A tyrosine on an exposed strand of an archaeal hydrogenase maturation protease sat at the centre of this site, with loops from both chains of an antibody Fv gathered around its ring.

The target protease: MKRLVLGVGNPIGTDDGVGIHVARELKKLDLPGVEVEELPASGLELLDMVVGYDKVIIVDAIKTRGGNPGDFYTLTEDDFVRSVHGASPHGINIPTALAMGRRIVPEQMPRELIFVAVEVEDIENVSDKMTPKVAKAVPRIVEFVEERLKSS

The starting Fv: VH: QVQLQQSGPRLVRPSQTLSLTCAISGDSISNDDYSWSWIRQSPSRGLEWLGRTSADDEWKNDYAVSVKSRITVNPDTSRNQFTLQLNSVTPEDTALYYCARGGPGPENSAFLYWGQGTLVTVSS VL: QSALTQPASVSGSPGQSITISCTGTSSDGGGPLGISWYQQHPDKAPKVLLYDVSNRPSGVSSRFSGSKSGNTASLTISGLQAEDQADYHCSSRLSDGTFVFGGGTKLTVL

Folding the sequences together gives this model.
């Protein structure tokens, strides 16, 4: 079973870097049989990265009305499109790339692909440091992702 | 572990204010990982989420549209509790009232800890 | 305007598996974020069975499982037992910051 964790975002976009920071922490764990990659804010390279894997976990930022920064949700590909369209900085590009892959190379697409969508506070300012609540959540997100990688 | 203990009157007259208190033990109301909700249950409407308060830079409140004009949820950090105030009650506000804790992710879509419930009757 | 629709009742015999559906529609408050399930016995507070669609808290039997396909979440109870007779509620957070409950399902065993 080939497994990928893909941290998506902008590492100097304050909380838009949360996926990148989670990926960096997961790399330190050196988990056997798990590839961990960082993908700065671009949707189309996503397809090349996910093909050939059986299980993919994408960690990405979302900002919803009334969302508590640091909270996170597990969403399927379809749920991500419907529930968070426009609430993620990458909400259009990522689903478009995945839909294209399923149309063009369906047999190479992962059998299991989930999003870990993380509520954020600040994605407007330039900083390599996240807001306190989002930064505090990273260890919990890392632990959650690690547990998901061990199951199924 | 965390426990939620409710208190308040069981009978309220129409047009008065319903006030209930939820005391928290085993954690702090100021923990900004959590939100603190009131939920009620009646035979005609089932379970109905009313509102919550959450610690942030300031206390942040969210309320259900159906009660937004009449509801206030207040934290009391010194007593480690939060209250429900529902103004101008009618017999339709007769229900079993619960307090509950939400969060943190991924539990943020759920209520893992509930108070014991308080049946409030609104009767003229 | 409940965004979540459940069947009013379901029934099954001991040892069987049953499934309870929870179907959401688009709402004014945005799309649903996560689904949770609660069991409620008479005169008791609801008890969480599942959160974030399929996650089981510590102490909840593995006979309870959850899934979601499209707009429909499902709670499955395998190996049905007499004590499973209860009301079952689904709930979701909406992206506007509010929460909704389904109308509830009464499960009858036997």
């Amino acid at each position: 079973m080939k497994r990928l964790v893909l941290g998506v975002g902008n590492p100097i976009g304050t909380d838009d870097g949360v996926g990148i920071h989670v990926a960096r922490e997961l790399k330190k764990l050196d988990l056997p049989g798990v590839e961990v990659e960082e993908l700065p804010a671009s949707g189309l390279e996503l397809l090349d990265m996910v093909v050939g894997y059986d299980k993919v976990i994408i960690v990405d930022a979302i900002k919803t009305r009334g969302g508590n920064p640091g909270d996170f949700y597990t969403l399927t590909e379809d749920d991500f499109v419907r529930s968070v369209h426009g609430a993620s900085p990458h909400g259009i590009n990522i689903p478009t790339a995945l839909a294209m892959g399923r149309r063009i190379v369906p047999e190479q697409m992962p059998r299991e692909l989930i999003f870990v969508a993380v509520e954020v506070e600040d994605i407007e300012n330039v900083s390599d440091k996240m807001t306190p609540k989002v930064a505090k959540a990273v260890p919990r997100i890392v632990e959650f992702v690690e547990e998901r990688l061990k199951s199924s | 572990q965390v426990q939620l203990q409710q208190s308040g009157p069981r009978l309220v007259r129409p047009s008065q204010t319903l006030s209930l208190t939820c005391a928290i033990s085993g954690d702090s109301i100021s923990n900004d990982d959590y939100s603190w909700s009131w939920i009620r249950q009646s035979p005609s409407r089932g379970l109905e989420w009313l509102g919550r308060t959450s610690a942030d830079d300031e206390w942040k409140n969210d309320y259900a549209v159906s009660v937004k004009s009449r509801i206030t949820v207040n934290p009391d950090t010194s007593r480690n509790q939060f209250t429900l105030q529902l103004n101008s009650v009618t017999p339709e506000d007769t229900a079993l009232y619960y307090c509950a804790r939400g969060g943190p992710g991924p539990e943020n879509s759920a209520f893992l800890y509930w108070g014991q419930g308080t049946l409030v009757t609104v009767s003229s | 305007q409940s965004a979540l629709t459940q069947p009013a009742s379901v029934s099954g015999s001991p040892g069987q598996s049953i499934t309870i559906s929870c179907t959401g529609t688009s709402s004014d408050g945005g799309g649903p974020l996560g689904i949770s399930w609660y069991q409620q016995h008479p005169d008791k507070a609801p008890k969480v069975l599942l959160y974030d669609v399929s996650n089981r808290p510590s102490g909840v039997s593995s006979r309870f499982s959850g899934s979601k396909s499209g707009n429909t979440a499902s709670l499955t109870i395998s190996g049905l037992q007499a004590e499973d007779q209860a009301d079952y509620h689904c709930s979701s957070r909406l992206s506007d910051g509010t929460f909704v409950f389904g109308g509830g399902t009464k499960l009858t065993v036997l």

Structures and outcomes alike were computed, with prediction standing in for an assay. Binder residues are marked VH or VL, and unmarked residues belong to the target. Numbering is sequential along each chain and follows no antibody scheme.

## VH Arg52His

Compared with the starting design, the binder carrying VH Arg52His showed a loss of predicted affinity. The arginine, in CDR-H2, had hydrogen-bonded to the backbone of Gly66. Histidine, probably too short to reach, found no lasting partner, and the Fv shifted. VH Asp62 picked up Arg65, but VH Asp32 and VH Asp33 both let go of Lys136. The starting design remained the current lead.

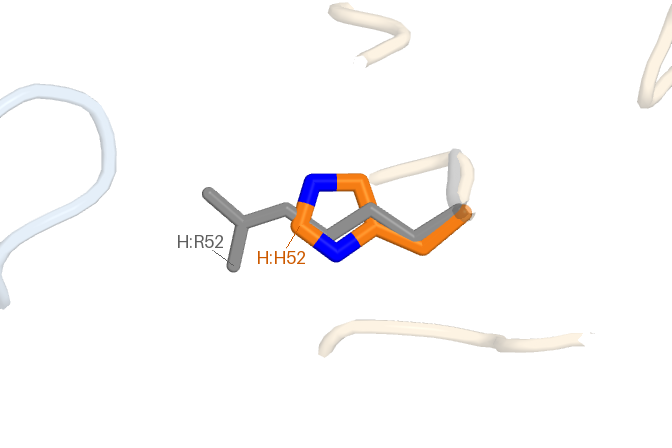
VH Arg52His, with the old binder laid onto the new pose, the old side chain gray and the new one orange; target residues, otherwise blue, are too distant to appear. Throughout, dashed lines are the polar contacts of just the one model drawn; the text goes by what most predictions agree on, which may be fewer bonds.

## VH Gly105Ser/VL Gly97Thr

VH Gly105Ser/VL Gly97Thr seemed to hurt predicted binding badly. Both glycines had worked through their backbones, VH Gly105 in CDR-H3 bonding to Asp71 and VL Gly97 in CDR-L3 to the main chain of Arg65. Such close approaches may leave little room for a side chain, but the mutant could not be placed reliably, and either swap could have been responsible.

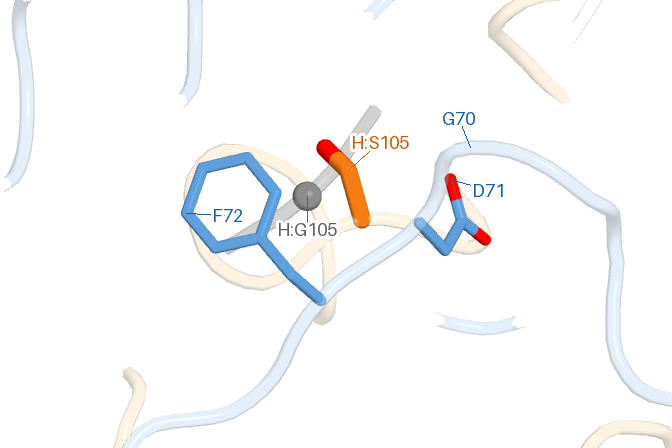
VH Gly105Ser, laid onto the earlier design's pose, beside Gly70, Asp71 and Phe72.

## VL Leu33Gln

The modelled affinity with VL Leu33Gln trailed that of the current lead by a wide margin. This CDR-L1 leucine had rested against Tyr73, the central tyrosine, and with glutamine no trustworthy arrangement of the complex emerged. The two side chains are similar in size, so I would infer that the ring needed a nonpolar neighbour here.

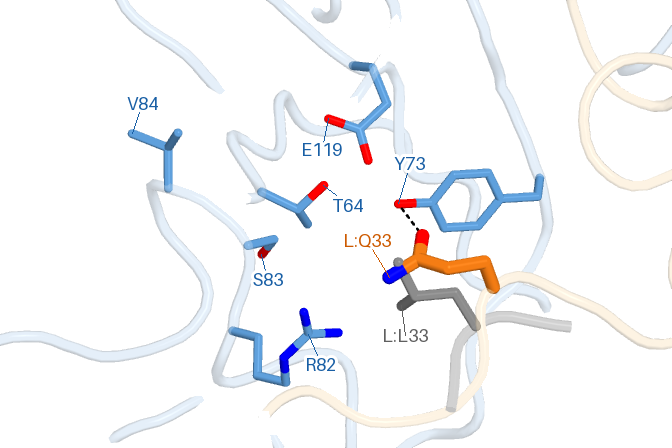
VL Leu33Gln, with Tyr73 and the surrounding Thr64, Arg82, Ser83, Val84 and Glu119.

## VH Asp57Lys/VL Gly31Ile

With VH Asp57Lys/VL Gly31Ile, predicted binding improved. The CDR-H2 aspartate had sat near Glu121, acid against acid, and lysine turned that encounter into a salt bridge. In CDR-L1, the glycine had only grazed Ser83, whereas isoleucine lay against both Arg82 and Ser83, although VL Pro32 lost its backbone bond to the latter. Relieving repulsion and burying more surface could each have helped. The pair went forward as the current lead.

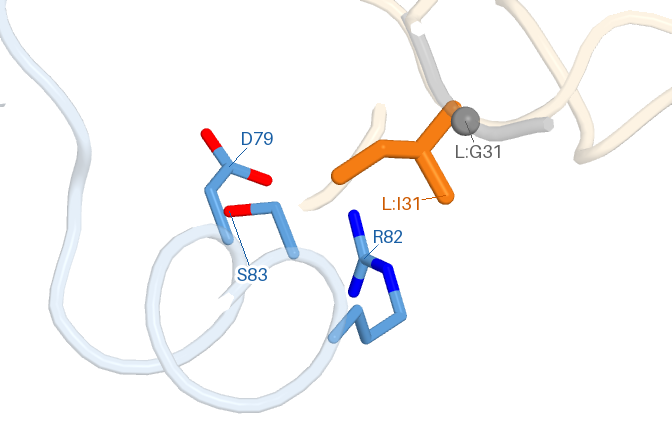
VL Gly31Ile beside Asp79, Arg82 and Ser83.

## VH Asp56Tyr/VH Asn108Arg

Following VH Asp56Tyr/VH Asn108Arg, the target was expected to be bound far more weakly than by the current lead. In CDR-H2, tyrosine traded a salt bridge to Lys133 for contact with Pro69 and Lys133 and a hydrogen bond to Glu121. In CDR-H3, asparagine had nestled against Asp71 and Tyr73; arginine paired with Asp71 and reached Asn68 but left the ring. The CDR-H1 bridges to Lys136 also went. Leaving Tyr73 may have been costly, though this mutant could not separate the swaps.

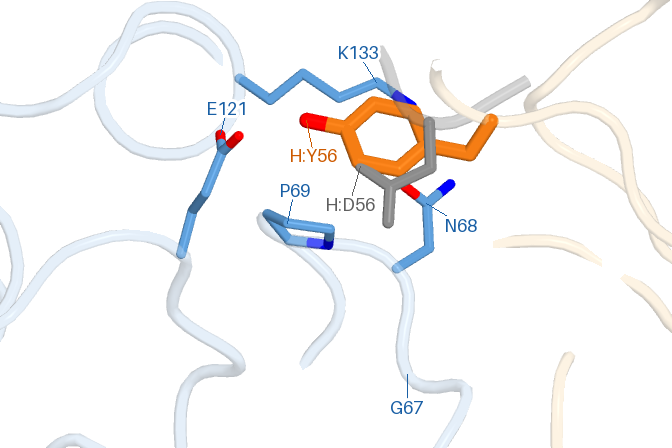
VH Asp56Tyr among Gly67, Asn68, Pro69, Glu121 and Lys133.

## VH Pro106Ala

Computed affinity after VH Pro106Ala turned out higher. Alanine kept the proline's contacts with Phe72 and Phe144, and its CDR-H3 neighbour VH Gly105 gained a main-chain hydrogen bond with Phe72. Removing the proline ring probably let the loop settle against the target's strand while a methyl group still met the aromatic patch. A salt bridge from VL Asp52 to Arg148 was lost, but the alanine joined the current lead.

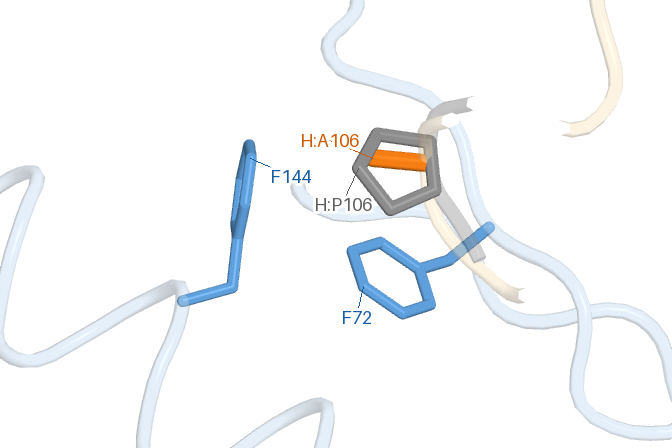
VH Pro106Ala with Phe72 and Phe144.

## VH Asp33Trp/VL Asp52Phe

Against the current lead, the binder carrying VH Asp33Trp/VL Asp52Phe showed a steep loss of predicted affinity. VH Asp33, in CDR-H1, had paired with Lys136 and Arg140, while VL Asp52, in CDR-L2, had hydrogen-bonded to the side chain and backbone of Thr74. Bulky aromatics cannot reproduce that carboxylate chemistry. This was a plausible cause, but there was no dependable model of the complex to check it against.

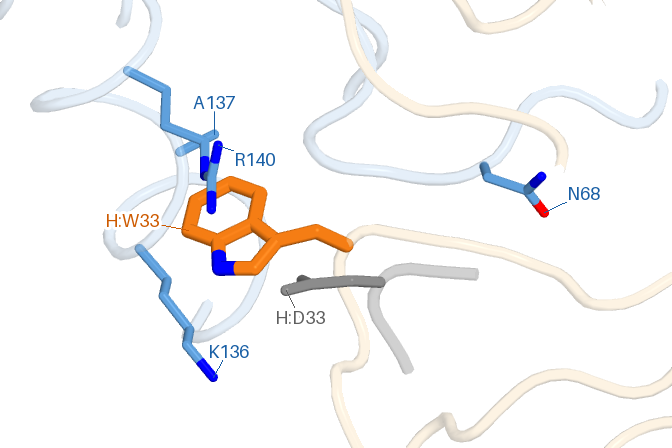
VH Asp33Trp near Asn68, Lys136, Ala137 and Arg140.

## VH Asp56Tyr/VH Gly105Glu

VH Asp56Tyr/VH Gly105Glu appeared to weaken modelled binding. The tyrosine gave up the bridge to Lys133 and leaned on Pro69 and Glu121. The glutamate formed a salt bridge with Arg140, but the main-chain bond to Phe72 disappeared, and VH Asp33 and VH Pro104 both lost Arg140. The new bridge may simply have displaced existing contacts, although the glutamate was not tested alone.

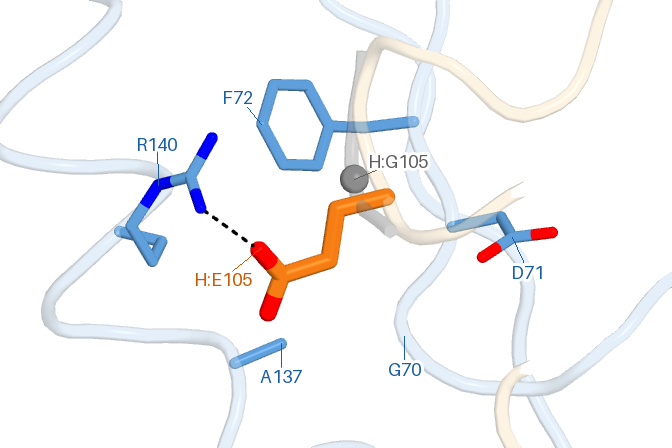
VH Gly105Glu with Gly70, Asp71, Phe72, Ala137 and Arg140.

## VH Pro104Ser

The predicted affinity with VH Pro104Ser roughly equalled that of the current lead. This CDR-H3 proline had lain against Arg140, and serine only brushed that residue and Asp71. VH Asp33 lost its bridge to Arg140, while VH Asp32 switched from Lys136 to Lys133. This basic edge of the site apparently tolerated some rearrangement. The swap was not kept.

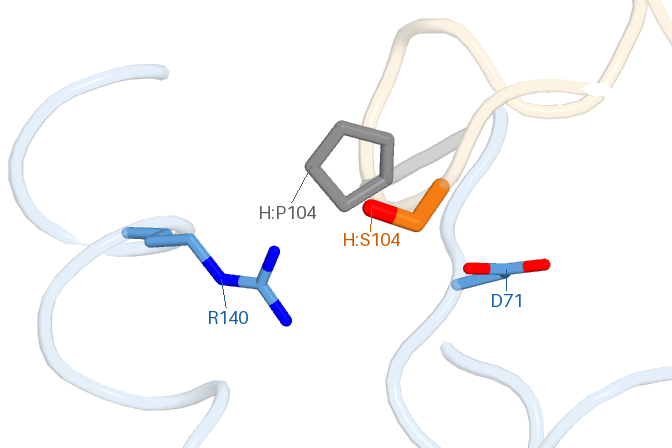
VH Pro104Ser beside Asp71 and Arg140.

## VH Asp56Tyr/VL Asn55Ser

For VH Asp56Tyr/VL Asn55Ser, computed binding improved. The tyrosine covered Pro69, Glu121 and Lys133 and hydrogen-bonded to Glu121. VH Asp32 took over the salt bridge to Lys133 as CDR-H1 released Lys136. In CDR-L2, asparagine had hardly reached Phe144 or Arg148, but serine hydrogen-bonded to Arg148, which VL Asp52 now engaged as well.

Both swaps entered the current lead. The tyrosine had now appeared in two losses and a gain, which suggested that its companions mattered greatly and left its own contribution unresolved.

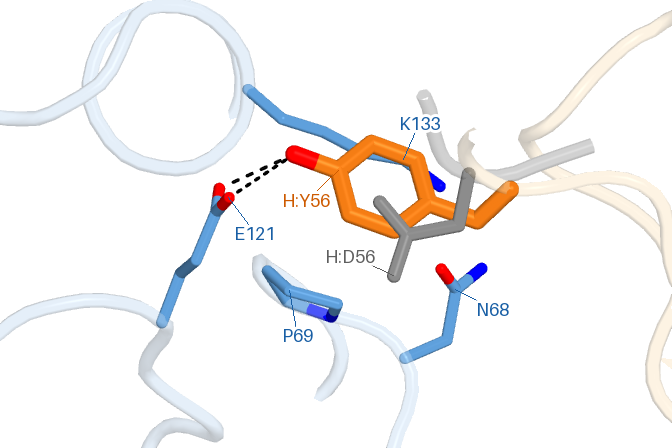
VH Asp56Tyr with Asn68, Pro69, Glu121 and Lys133.

## VH Ala106Tyr/VL Asp52Thr

After VH Ala106Tyr/VL Asp52Thr, the target was predicted to be held less well than by the current lead. The tyrosine retained Phe72 and Phe144 and extended to Tyr73 and Thr74, hydrogen-bonding to the latter. Threonine, however, only skimmed Thr74, where aspartate had bonded to both Thr74 and Arg148. Contacts with Arg140 and Leu75 also slipped. The larger ring apparently failed to make up for that polar network, or was itself disruptive.

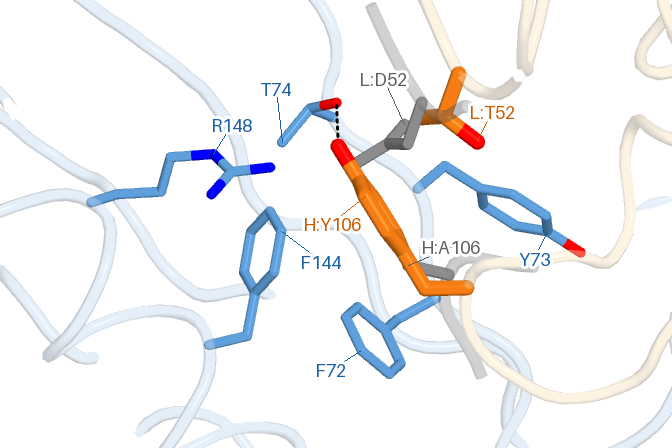
VH Ala106Tyr/VL Asp52Thr around Phe72, Tyr73, Thr74, Phe144 and Arg148.

## VH Ala106Leu/VL Asp52Tyr

Modelled affinity following VH Ala106Leu/VL Asp52Tyr came out much lower. Leucine met the same phenylalanines as alanine had, with no new partner. The tyrosine touched Tyr73 and bonded to the Phe72 backbone but abandoned Thr74 and Arg148, and contacts with Arg140 and Leu75 again fell away. These positions faced the same short stretch of strand, so crowding may have compounded the loss of the carboxylate.

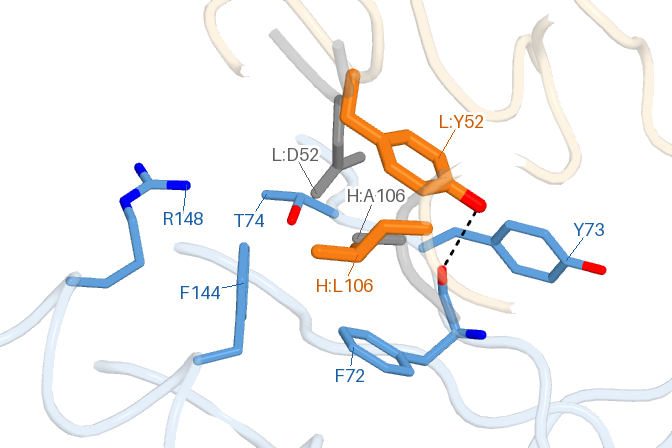
VH Ala106Leu/VL Asp52Tyr with Phe72, Tyr73, Thr74, Phe144 and Arg148.

## VH Pro104Arg/VH Asn108Leu

Relative to the current lead, the mutant carrying VH Pro104Arg/VH Asn108Leu showed a large drop in computed affinity. Arginine exchanged the proline's contact with Arg140 for bonds to Asp71 and the Pro69 backbone, but brought its positive charge close to Lys133. Leucine stayed against Asp71 and Tyr73, yet could not make the hydrogen bonds that asparagine by now offered Tyr73 and the Phe72 backbone. VL Arg93 also lost its bonds to Tyr73 and Arg65. Repulsion and unsatisfied polar groups were both reasonable suspects.

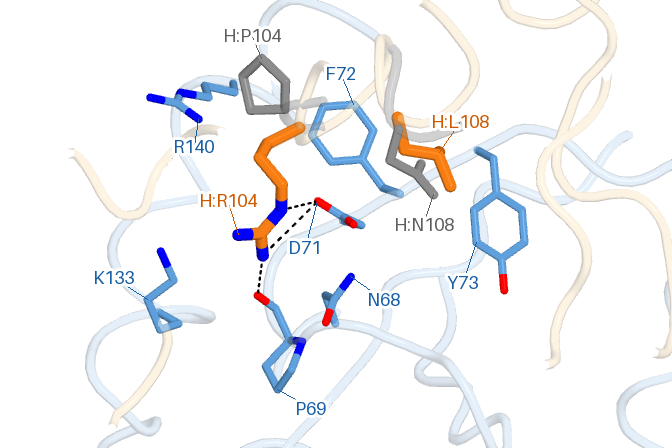
VH Pro104Arg/VH Asn108Leu among Pro69, Asp71, Phe72, Tyr73, Lys133 and Arg140.

## VH Asp32Leu/VL Asp52His

VH Asp32Leu/VL Asp52His seemed to damage predicted binding severely. VH Asp32 had held Lys133 through a salt bridge, close packing and a backbone bond, while VL Asp52 had linked Thr74 and Arg148. Each swap removed an acid facing a basic residue, which may explain the result, but the mutant's placement was too uncertain for new contacts to be read.

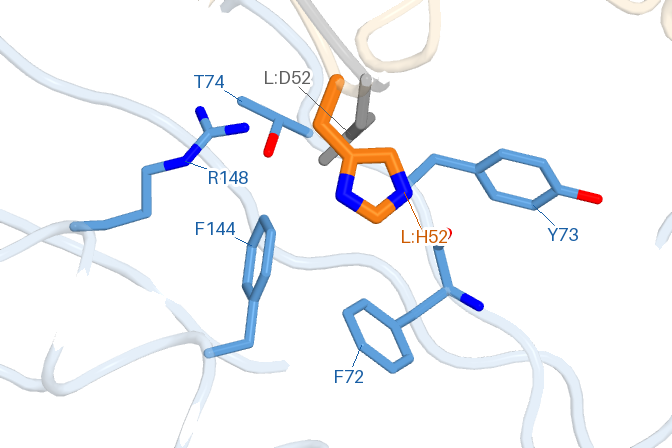
VL Asp52His, laid onto the earlier design's pose, near Phe72, Tyr73, Thr74, Phe144 and Arg148.

## VH Asp32Glu/VL Ser55Tyr

The affinity expected from VH Asp32Glu/VL Ser55Tyr fell far short of the current lead's. Glutamate kept the backbone bonds to Asn68 and Lys133 and still touched the lysine, but the salt bridge was gone despite the conserved charge. Tyrosine lost the serine's hydrogen bond to Arg148 and lay against Glu147 instead. Both replacements may have been too long for the original geometry, though their shares of the loss were unknown.

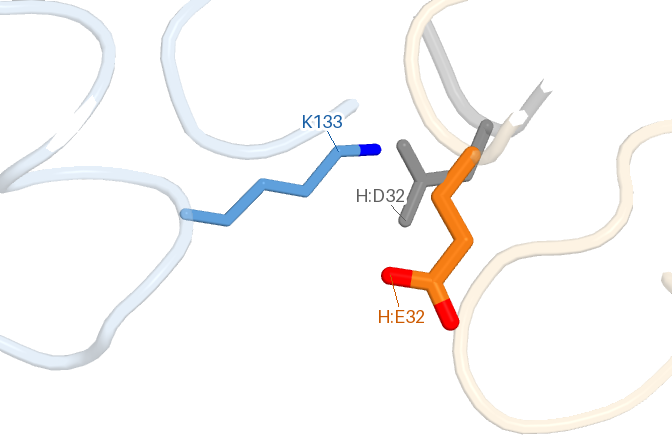
VH Asp32Glu beside Lys133.

## VH Asp32Gln

With VH Asp32Gln, predicted binding worsened. The backbone bonds to Asn68 and Lys133 survived, but the neutral side chain neither paired with the lysine nor rested on it. VH Asp33 also lost its bridge to Arg140, a loss tolerated earlier. This single swap gave the clearest support for aspartate here, and together with the glutamate mutant it suggested that both charge and length mattered.

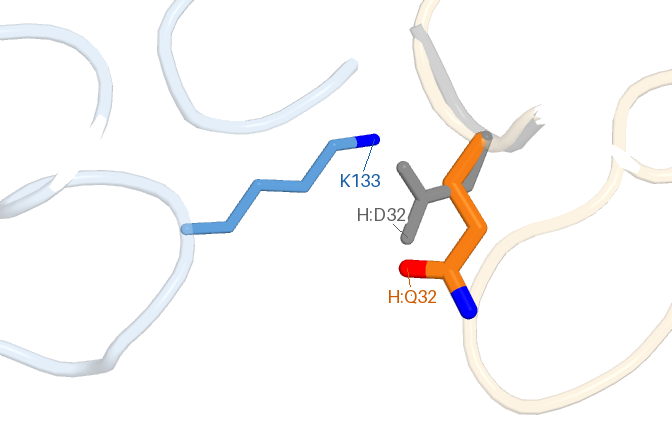
VH Asp32Gln with Lys133.

## VH Tyr56Ser/VL Ile31Gly

Following VH Tyr56Ser/VL Ile31Gly, the target was expected to be bound less tightly than by the current lead. Serine made no persistent contact where tyrosine had covered Pro69, Glu121 and Lys133. Glycine gave up the isoleucine's fit against Asp79, Arg82 and Ser83, although VL Pro32 recovered its backbone bond to Ser83. Bulk at one or both positions had probably been useful, and the current lead stood.

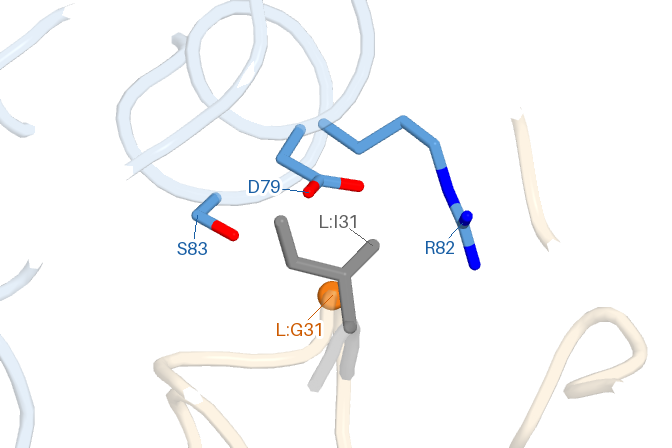
VL Ile31Gly beside Asp79, Arg82 and Ser83.

## The resulting design

The best design carried VH Asp56Tyr/VH Asp57Lys/VH Pro106Ala/VL Gly31Ile/VL Asn55Ser. It was predicted to bind far better than the start, and its interface was modelled with confidence.

Its sequence: VH: QVQLQQSGPRLVRPSQTLSLTCAISGDSISNDDYSWSWIRQSPSRGLEWLGRTSAYKEWKNDYAVSVKSRITVNPDTSRNQFTLQLNSVTPEDTALYYCARGGPGAENSAFLYWGQGTLVTVSS VL: QSALTQPASVSGSPGQSITISCTGTSSDGGIPLGISWYQQHPDKAPKVLLYDVSSRPSGVSSRFSGSKSGNTASLTISGLQAEDQADYHCSSRLSDGTFVFGGGTKLTVL

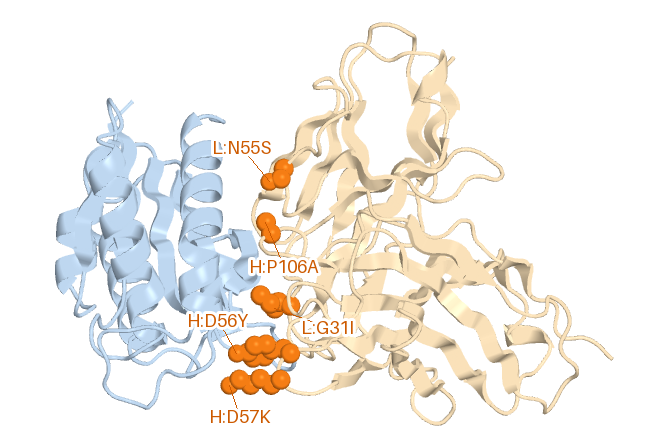
The whole final complex, with the target pale blue, the binder pale orange and the side chains that differ from the start as orange spheres.

## What this target wants

The predictions favored a close fit along the strand from Asp71 to Thr74. Around Tyr73, that meant a nonpolar leucine at VL 33, with hydrogen bonds from VH Asn108 and the unvaried VL Arg93. Against Phe72 and Phe144, it meant a small alanine at VH 106, next to a glycine at VH 105 whose backbone could meet the strand.

Around that core, they favored matched charges of suitable reach: aspartate at VH 32 for Lys133, aspartate at VL 52 for Thr74 and Arg148, and lysine at VH 57 for Glu121. The preferred combination also had a small hydrogen-bonding serine at VL 55, with tyrosine at VH 56 and isoleucine at VL 31 covering the flanks. Single swaps supported the choices at VL 33, VH 32 and VH 106, as well as the long arginine at VH 52, while VH 104 tolerated serine. The other preferences rested on paired swaps and were less certain.

The predictions disfavored a polar glutamine at VL 33, along with mutants that replaced the aspartates at VH 32, VH 33 or VL 52, added side chains to the backbone-bonding glycines, or put bulk at VH 106 or VH 108. A new salt bridge was no guarantee of a predicted gain, since several mutants made one while shedding established contacts and fared worse.